Target, a type II toxin-antitoxin system RelE/ParE family toxin from Lacticaseibacillus: MEIRFSSRKLARQLLDQSMRVRAFGWVRARRLAMRLDELTAAETLHEISRYPPVRLHILIGDRAGLCAVDVTANWRLVFAGANDYGVRTTDDAVTTKVLLIAVEDYH

Starting nanobody, numbered sequentially along the chain: QVQLQESGGGLVQSGGSLRLSCAASRNTYIPNIMGWYRQAPGNQRELVASILNDGITNYVDSVKGRFTISRDIAENTVYLQMNSLNPEDTAVYYCKGLKGHSRTLKGYWGKGTQVTVSS

Computed backbone of the complex, before any changes:
């Protein structure tokens, strides 16, 4: 899928090894690298696992319409999906574009 | 304009080995992620293996233990060592590089190299 980042800081943190380790530690940095690789390799979001350890899911409440994948038990990578035309969607079969928003601790 | 060039493809007997190489046309192009993909006739292009510039690797299950991806950052080259080849590995193999530009991760494909495994 096509990957974009909500900020240059997030792009550096996810794409640069030393920045990724400094920001998130070794374990989370390794998992984030795996998640980024999986998202870049997939043609659509439908190819991303809904089962552990990835557990793709749609967020609810004030974050409705956003997606997340697990990084560790308490950490997730949050993003928005879009189709080929750049229109926001939660239909994973037509999601070909991803905007990465945050890596966050959630309890 | 960046071009990726694959080499090392060819015809090999079942159980044999091949080593693929992928080099960029420009030494200043240093991808954040490098990967090998393959496409058999009538199939979609699928990931085979990937490597980040920090050495983290990922493999599709069908090649684990048989294929090894490696990267020489100084030579800006990625390799795929393919051992214990079987006819199901027959495909065109593509190198892909992904590089960050501000807030965008841009992908560039090689032209592909044919790998044919005879029984």
């Amino acid at each position: 899928m096509e990957i974009r980042f909500s900020s240059r800081k997030l792009a550096r943190q996810l794409l640069d090894q030393s920045m990724r380790v400094r920001a998130f530690g070794w374990v989370r940095a390794r998992r984030l690298a795996m998640r980024l690789d999986e998202l870049t390799a997939a043609e659509t979001l439908h190819e991303i696992s809904r089962y552990p350890p990835v557990r793709l899911h749609i967020l609810i409440g004030d974050r409705a319409g956003l997606c997340a994948v697990d990084v560790t038990a308490n950490w997730r990578l949050v993003f928005a999906g879009a189709n080929d035309y750049g229109v926001r969607t939660t239909d994973d079969a037509v999601t070909t574009k991803v905007l990465l928003i945050a890596v966050e601790d959630y309890h | 304009q960046v071009q990726l060039q694959e080499s090392g493809g060819g015809l090999v007997q079942s159980g044999g080995s091949l080593r693929l190489s992928c080099a960029a046309s420009r030494n200043t192009y240093i991808p954040n992620i490098m990967g090998w993909y393959r496409q058999a006739p009538g199939n979609q292009r699928e990931l085979v293996a990937s490597i980040l510039n920090d050495g983290i690797t990922n493999y599709v299950d069908s090649v684990k233990g048989r294929f090894t991806i490696s990267r020489d950052i100084a030579e800006n080259t990625v390799y795929l060592q393919m051992n214990s080849l079987n006819p199901e590995d027959t495909a065109v193999y593509y190198c892909k590089g992904l590089k960050g530009h501000s807030r965008t991760l841009k992908g560039y494909w090689g032209k592909g190299t044919q790998v044919t495994v005879s029984s």

All structures and binding effects here were computed rather than measured, and could be mistaken.

## Mutant 1: Pro31Gly

The Pro31Gly mutant's affinity was estimated to be far higher than that of the starting design. In CDR1, proline had made no steady contact, and glycine only grazed target Leu15 and Arg20, but the pose shifted. Binder Asn32 moved from target Leu15 to Gln17, and binder Leu47 left target Ala41. At target Asp37, binder Ile33 gained packing and a hydrogen bond from framework Tyr37 replaced one from Ser50. Removing the rigid proline may have let the loop settle differently. This became the baseline.

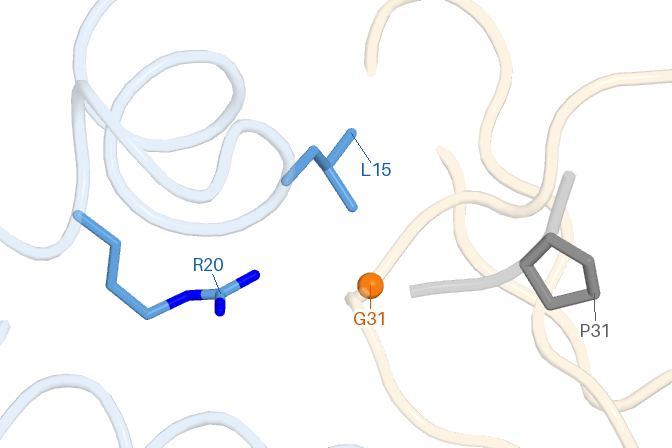
Pro31Gly near target Leu15 and Arg20, with the old binder laid onto the new pose (old side chain gray, new orange, target residues blue). Only one of the repeated predictions is pictured each time, with dashes for its possible hydrogen bonds; some don't hold up in repeat predictions, and the text doesn't count them.

## Mutant 2: Leu98Tyr

Following Leu98Tyr, predicted binding was sharply reduced from the baseline. This CDR3 leucine had packed against Thr40 on a target helix, and with tyrosine no reliable pose emerged. The larger, rigid ring may not have fitted there.

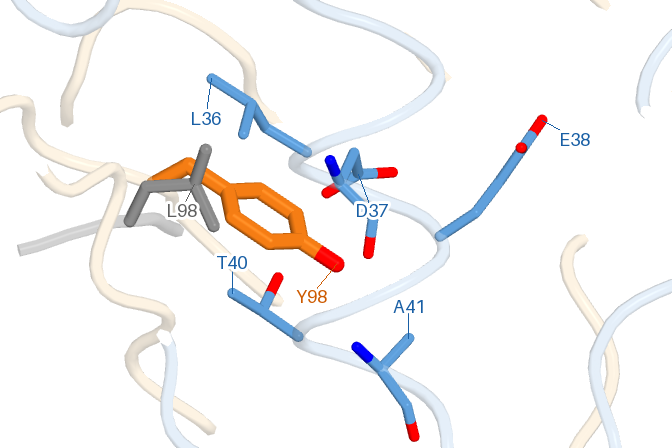
Leu98Tyr laid onto the earlier design's pose, near target Leu36, Asp37, Thr40 and Ala41.

## Mutant 3: Leu98Asp

The Leu98Asp mutant was expected to bind much less avidly than the baseline. It too lacked a dependable pose. Aspartate probably replaced the nonpolar contact on target Thr40 with a charge that was costly to bury. Both substitutions suggested a preference for a medium-sized aliphatic side chain.

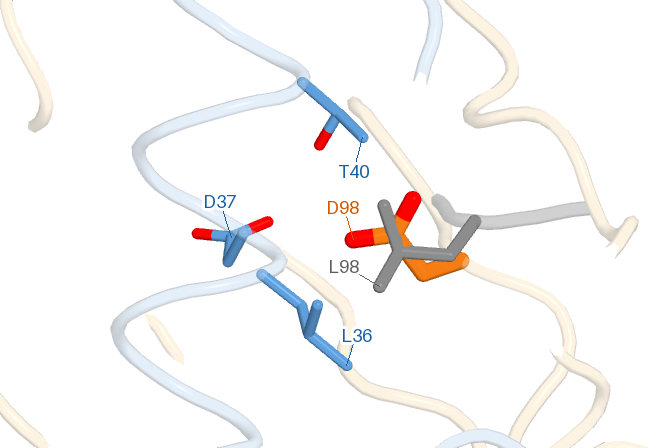
Leu98Asp laid onto the earlier design's pose, near target Leu36, Asp37 and Thr40.

## Mutant 4: Gly31Val

Gly31Val was predicted to be on par with the baseline. Valine made no steady contact, so glycine's faint touches on target Leu15 and Arg20 seemed dispensable. The earlier gain at this CDR1 position therefore probably came from losing proline, rather than from anything unique to glycine. Gly31 was kept.

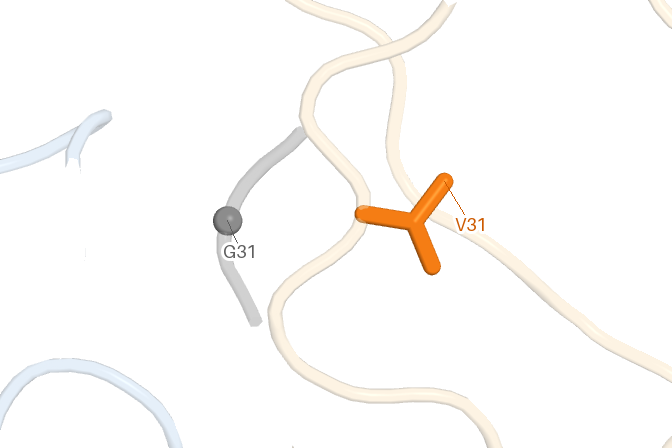
Gly31Val with the old binder laid onto the new pose and no target residue close enough to draw.

## Mutant 5: Arg103Glu

For predicted binding, Arg103Glu was strongly detrimental relative to the baseline. The CDR3 arginine had formed a backbone-to-backbone hydrogen bond with target Phe5, bonded to the backbone of Ser6 and packed against Ser7 and Arg8. Its positive charge lay close to target Arg8, so glutamate might have seemed a better match, yet the mutant could not be placed with confidence. Arginine's reach and hydrogen bonding apparently outweighed any repulsion.

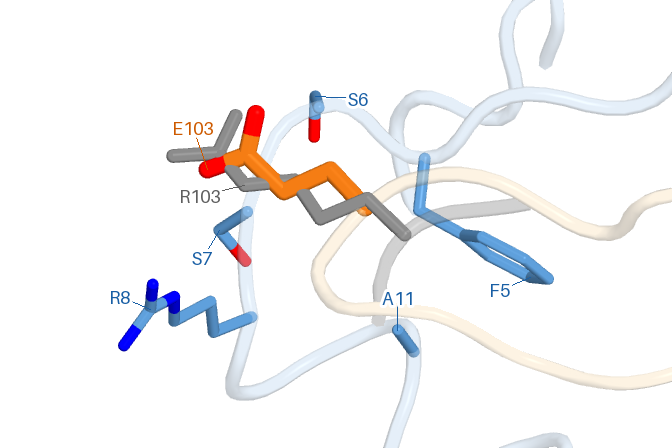
Arg103Glu beside target Phe5, Ser6, Ser7 and Arg8.

## Mutant 6: Gly107Ser

Carrying Gly107Ser, the nanobody was modelled as a much weaker binder than the baseline. Glycine, late in CDR3, had brushed target Thr40, whereas serine held no steady contact. Binder Lys96 lost its packing on target Ala41, Ile33 left target Asp37, and Asn32 returned from target Gln17 to Leu15. New packing by CDR2 did not appear to compensate. Even a small side chain may have disturbed the loop.

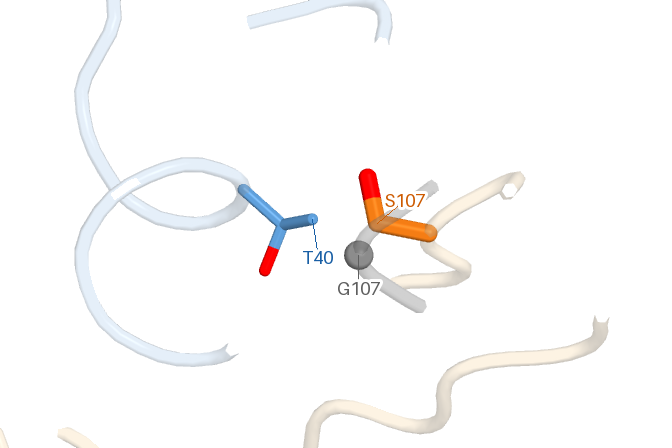
Gly107Ser beside target Thr40.

## Mutant 7: Gly107Lys

The Gly107Lys mutant's estimated affinity was far below the baseline's. The long, charged side chain found no lasting partner, and the pose shifted. Binder Asn32 went back to target Leu15, Ile33 slid from target Asp37 to Leu36, and Ser50 replaced Tyr37 in bonding to target Asp37. This partly restored the starting arrangement.

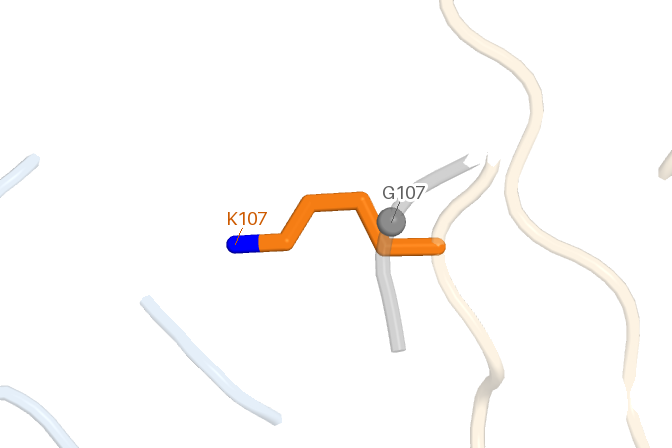
Gly107Lys with the old binder laid onto the new pose and no target residue within drawing range.

## Mutant 8: Gly107Leu

With Gly107Leu, computed binding again fell steeply from the baseline. Leucine made no stable contact, and the pose moved much as it had with lysine, separating binder Asn32 from target Gln17 and binder Ile33 and Tyr37 from target Asp37. Polar, charged and hydrophobic replacements had all fared badly, suggesting that the position needed glycine's small size or backbone freedom.

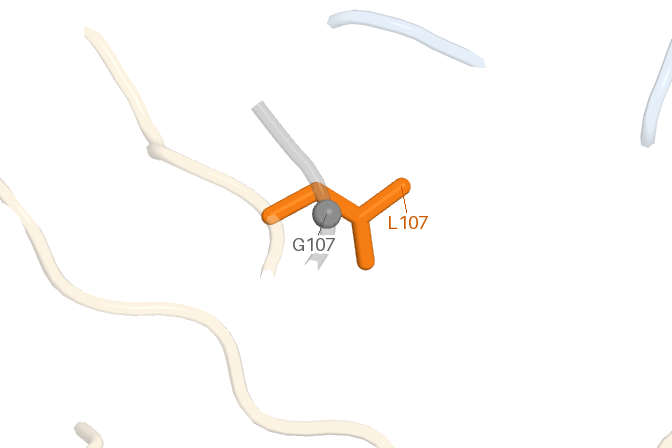
Gly107Leu with the old binder laid onto the new pose and no target residue near enough to show.

## Mutant 9: Leu105Asp

The Leu105Asp mutant was predicted to bind far less avidly than the baseline. The CDR3 leucine had paired its backbone with target Ile3 and packed among Ile3, Phe5, Leu15, Leu36 and Thr40, a largely hydrophobic patch between a strand and helices. Aspartate yielded no trustworthy pose, probably because a short, charged group could neither fill that space nor stay solvated there.

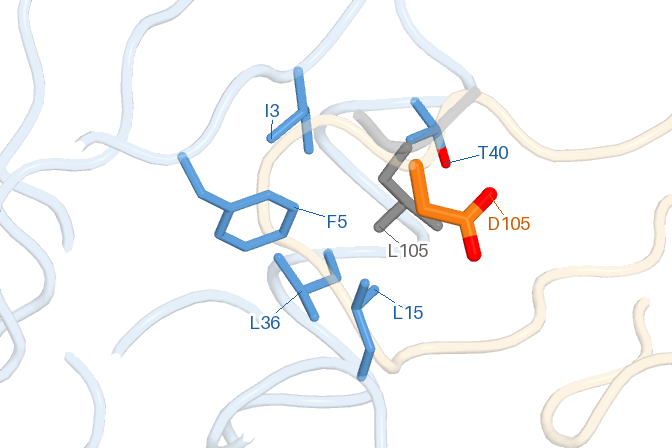
Leu105Asp laid onto the earlier design's pose, among target Ile3, Phe5, Leu15, Leu36 and Thr40.

## Mutant 10: Ile30Val

Ile30Val left a binder computed to be about as good as the baseline. Neither residue at this CDR1 position touched the target consistently, so trimming a methyl group apparently mattered little. Ile30 was retained.

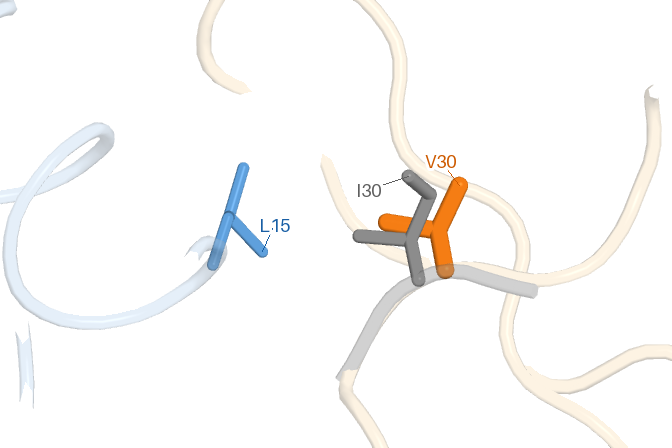
Ile30Val near target Leu15.

## Mutant 11: Lys96Asn

In terms of predicted binding, Lys96Asn was a large step down from the baseline. At the base of CDR3, lysine had formed a salt bridge with target Asp37, hydrogen-bonded to that residue's backbone and to Thr40, and packed on Thr40 and Ala41. With asparagine, no pose was convincing. The shorter, neutral side chain presumably lacked the reach and charge to engage this helix.

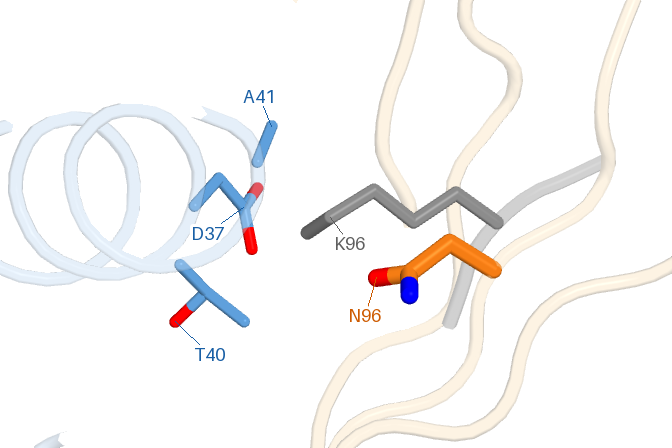
Lys96Asn beside target Asp37, Thr40 and Ala41.

## Mutant 12: Ile33Leu

Carrying Ile33Leu, the nanobody was predicted to be a weaker binder than the baseline. Leucine kept this CDR1 position's packing on target Asp37 and added target Ala33, but neighbouring binder Asn32 lost target Gln17. Isoleucine's branching close to the backbone may have held the loop in a better shape.

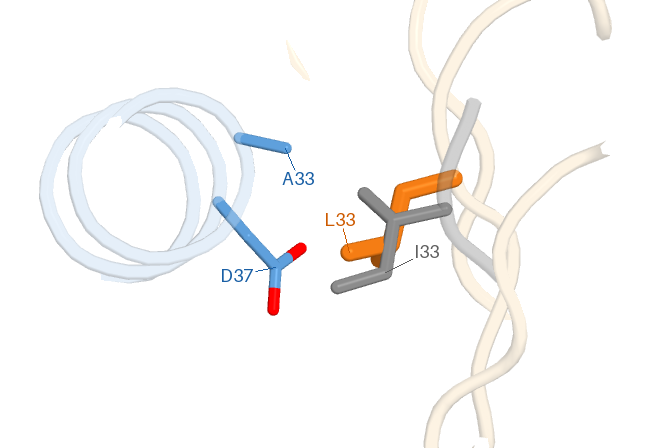
Ile33Leu beside target Ala33 and Asp37.

## Mutant 13: Gly100Glu

The Gly100Glu mutant's affinity was estimated to be much lower than the baseline's. Glutamate packed on target Leu15, which the CDR3 glycine had only skimmed, and the pose shifted. Binder Asp54 gained a salt bridge with target Arg20, but binder Asn32 lost target Gln17, and binder Ile33 and Tyr37 lost target Asp37. A bulkier, charged group against a hydrophobic residue may have pushed the nanobody out of position.

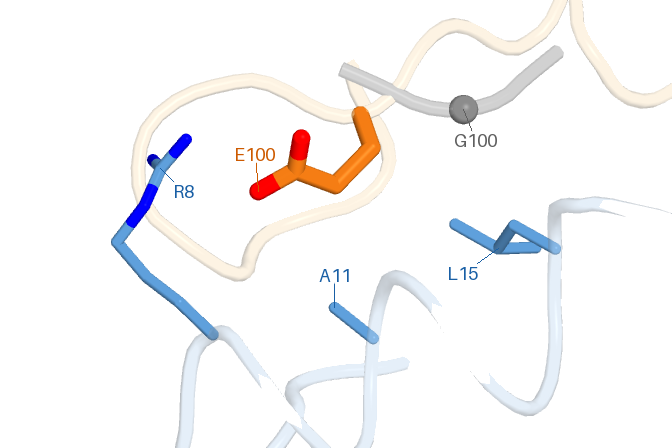
Gly100Glu near target Arg8, Ala11 and Leu15.

## Mutant 14: Arg103Lys

Following Arg103Lys, predicted binding was reduced relative to the baseline. Lysine preserved the charge and the backbone pairing with target Phe5, but lost the hydrogen bond to target Ser6 and the packing on Ser7 and Arg8. Binder Asp54 picked up target Gln17. Positive charge alone seemed insufficient, pointing to a role for arginine's flat guanidinium group.

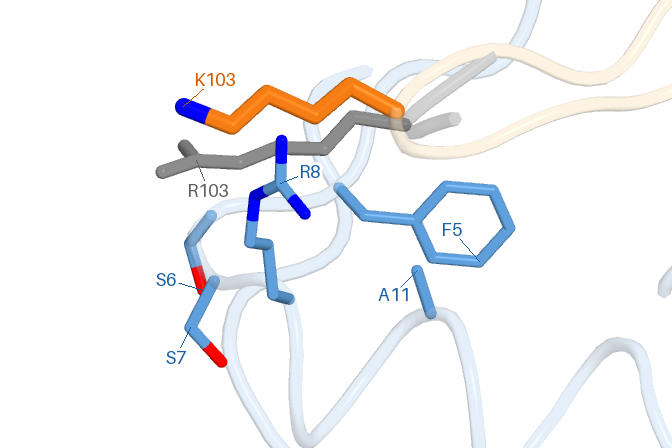
Arg103Lys beside target Phe5, Ser6, Ser7 and Arg8.

## Mutant 15: Ile56Tyr

The Ile56Tyr mutant was expected to bind more avidly than the baseline. In CDR2, isoleucine had packed on target Trp26 and Arg30, and tyrosine kept only Arg30. However, binder Asp54 gained a salt bridge with target Arg30, and binder Leu52 gained packing on target Ala33. Aromatic rings pack well against arginine, and this one may have steadied it for the salt bridge. Pro31Gly/Ile56Tyr became the baseline.

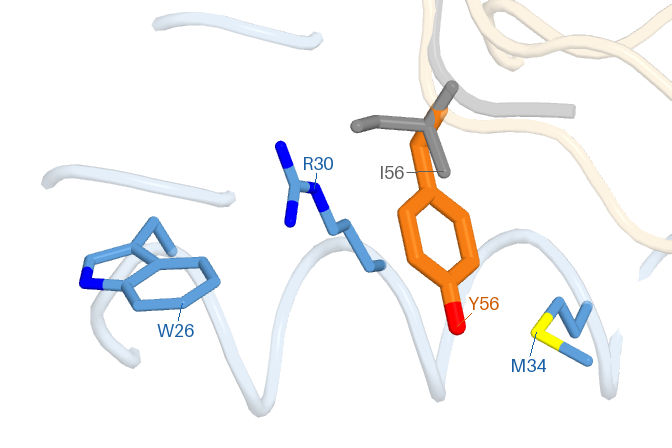
Ile56Tyr near target Trp26, Arg30 and Met34.

## Mutant 16: Asn53Gly

Asn53Gly was modelled as roughly equal in binding to the new baseline. Both asparagine and glycine made only glancing contact with target Gln17, so this CDR2 side chain probably contributed little. The substitution was not carried forward.

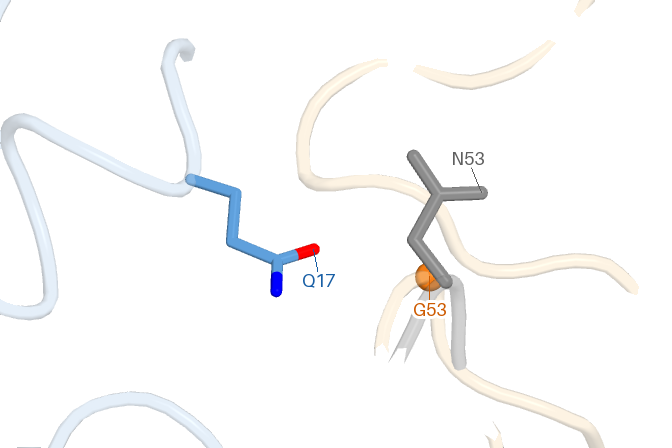
Asn53Gly near target Gln17.

## Mutant 17: Arg103Val

For predicted binding, Arg103Val was highly detrimental compared with the baseline. Valine kept the backbone pairing with target Phe5 and the packing on Phe5, Ser7 and Arg8, but its side chain could not hydrogen-bond to Ser6. The pose shifted, and binder Asn32, Ile33 and Tyr37 lost their holds on target Gln17 and Asp37. Neither lysine nor valine had kept the bond to target Ser6, which may explain part of arginine's advantage.

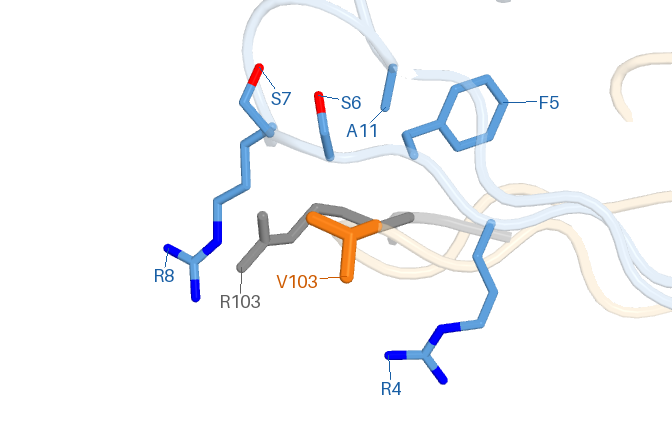
Arg103Val beside target Arg4, Phe5, Ser6, Ser7 and Arg8.

## Mutant 18: Lys106Arg

Carrying Lys106Arg, the nanobody was predicted to bind much as the baseline did. Both residues at this CDR3 position packed on target Glu2 and formed a salt bridge with it, so either positive side chain seemed adequate. Added packing between binder Asn58 and target Met34 brought no clear benefit, and Lys106 stayed.

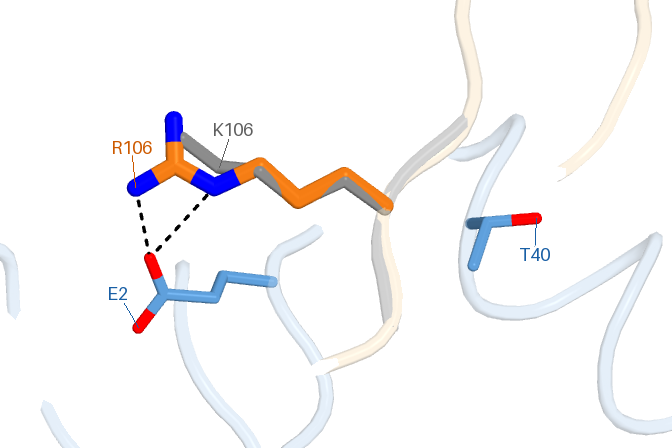
Lys106Arg near target Glu2 and Thr40.

## Final design

The best design was Pro31Gly/Ile56Tyr, predicted to bind far better than the start, with a confidently modelled interface.

Final sequence: QVQLQESGGGLVQSGGSLRLSCAASRNTYIGNIMGWYRQAPGNQRELVASILNDGYTNYVDSVKGRFTISRDIAENTVYLQMNSLNPEDTAVYYCKGLKGHSRTLKGYWGKGTQVTVSS

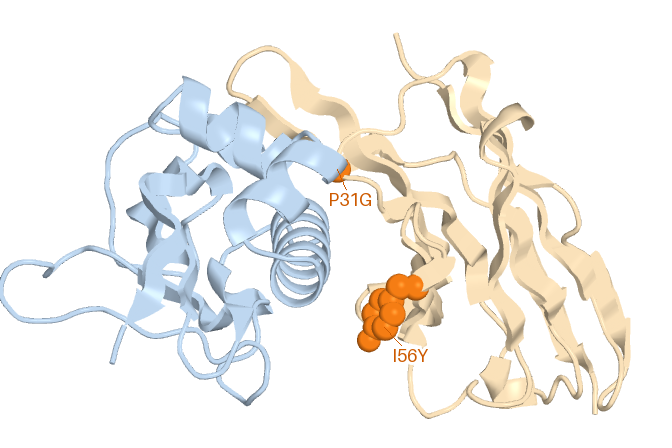
The final complex, with the target pale blue, the binder pale orange and the Pro31Gly and Ile56Tyr positions as orange spheres.

## What the target wants

Along the target's N-terminal strand, the predictions favored a CDR3 that paired its backbone with Ile3 and Phe5. Binder position 105 called for a hydrophobic residue such as leucine, and 103 for arginine, which reached the backbone of target Ser6. At binder position 106, lysine or arginine served opposite target Glu2.

On the target's helices, they favored binder Lys96 against Asp37 and Thr40, binder Leu98 on Thr40, and binder Ile33 and Tyr37 at Asp37. Target Arg30 was best met by binder Tyr56, alongside acidic Asp54.

The predictions argued against proline at binder position 31, replacing Gly107, a bulky ring at 98, a short neutral residue at 96, and acidic residues at 98, 100, 103 or 105. Binder positions 30 and 53 tolerated the substitutions tried. Extra contacts were no guarantee of predicted improvement, particularly when binder Asn32 lost target Gln17 or binder Ile33 and Tyr37 lost target Asp37.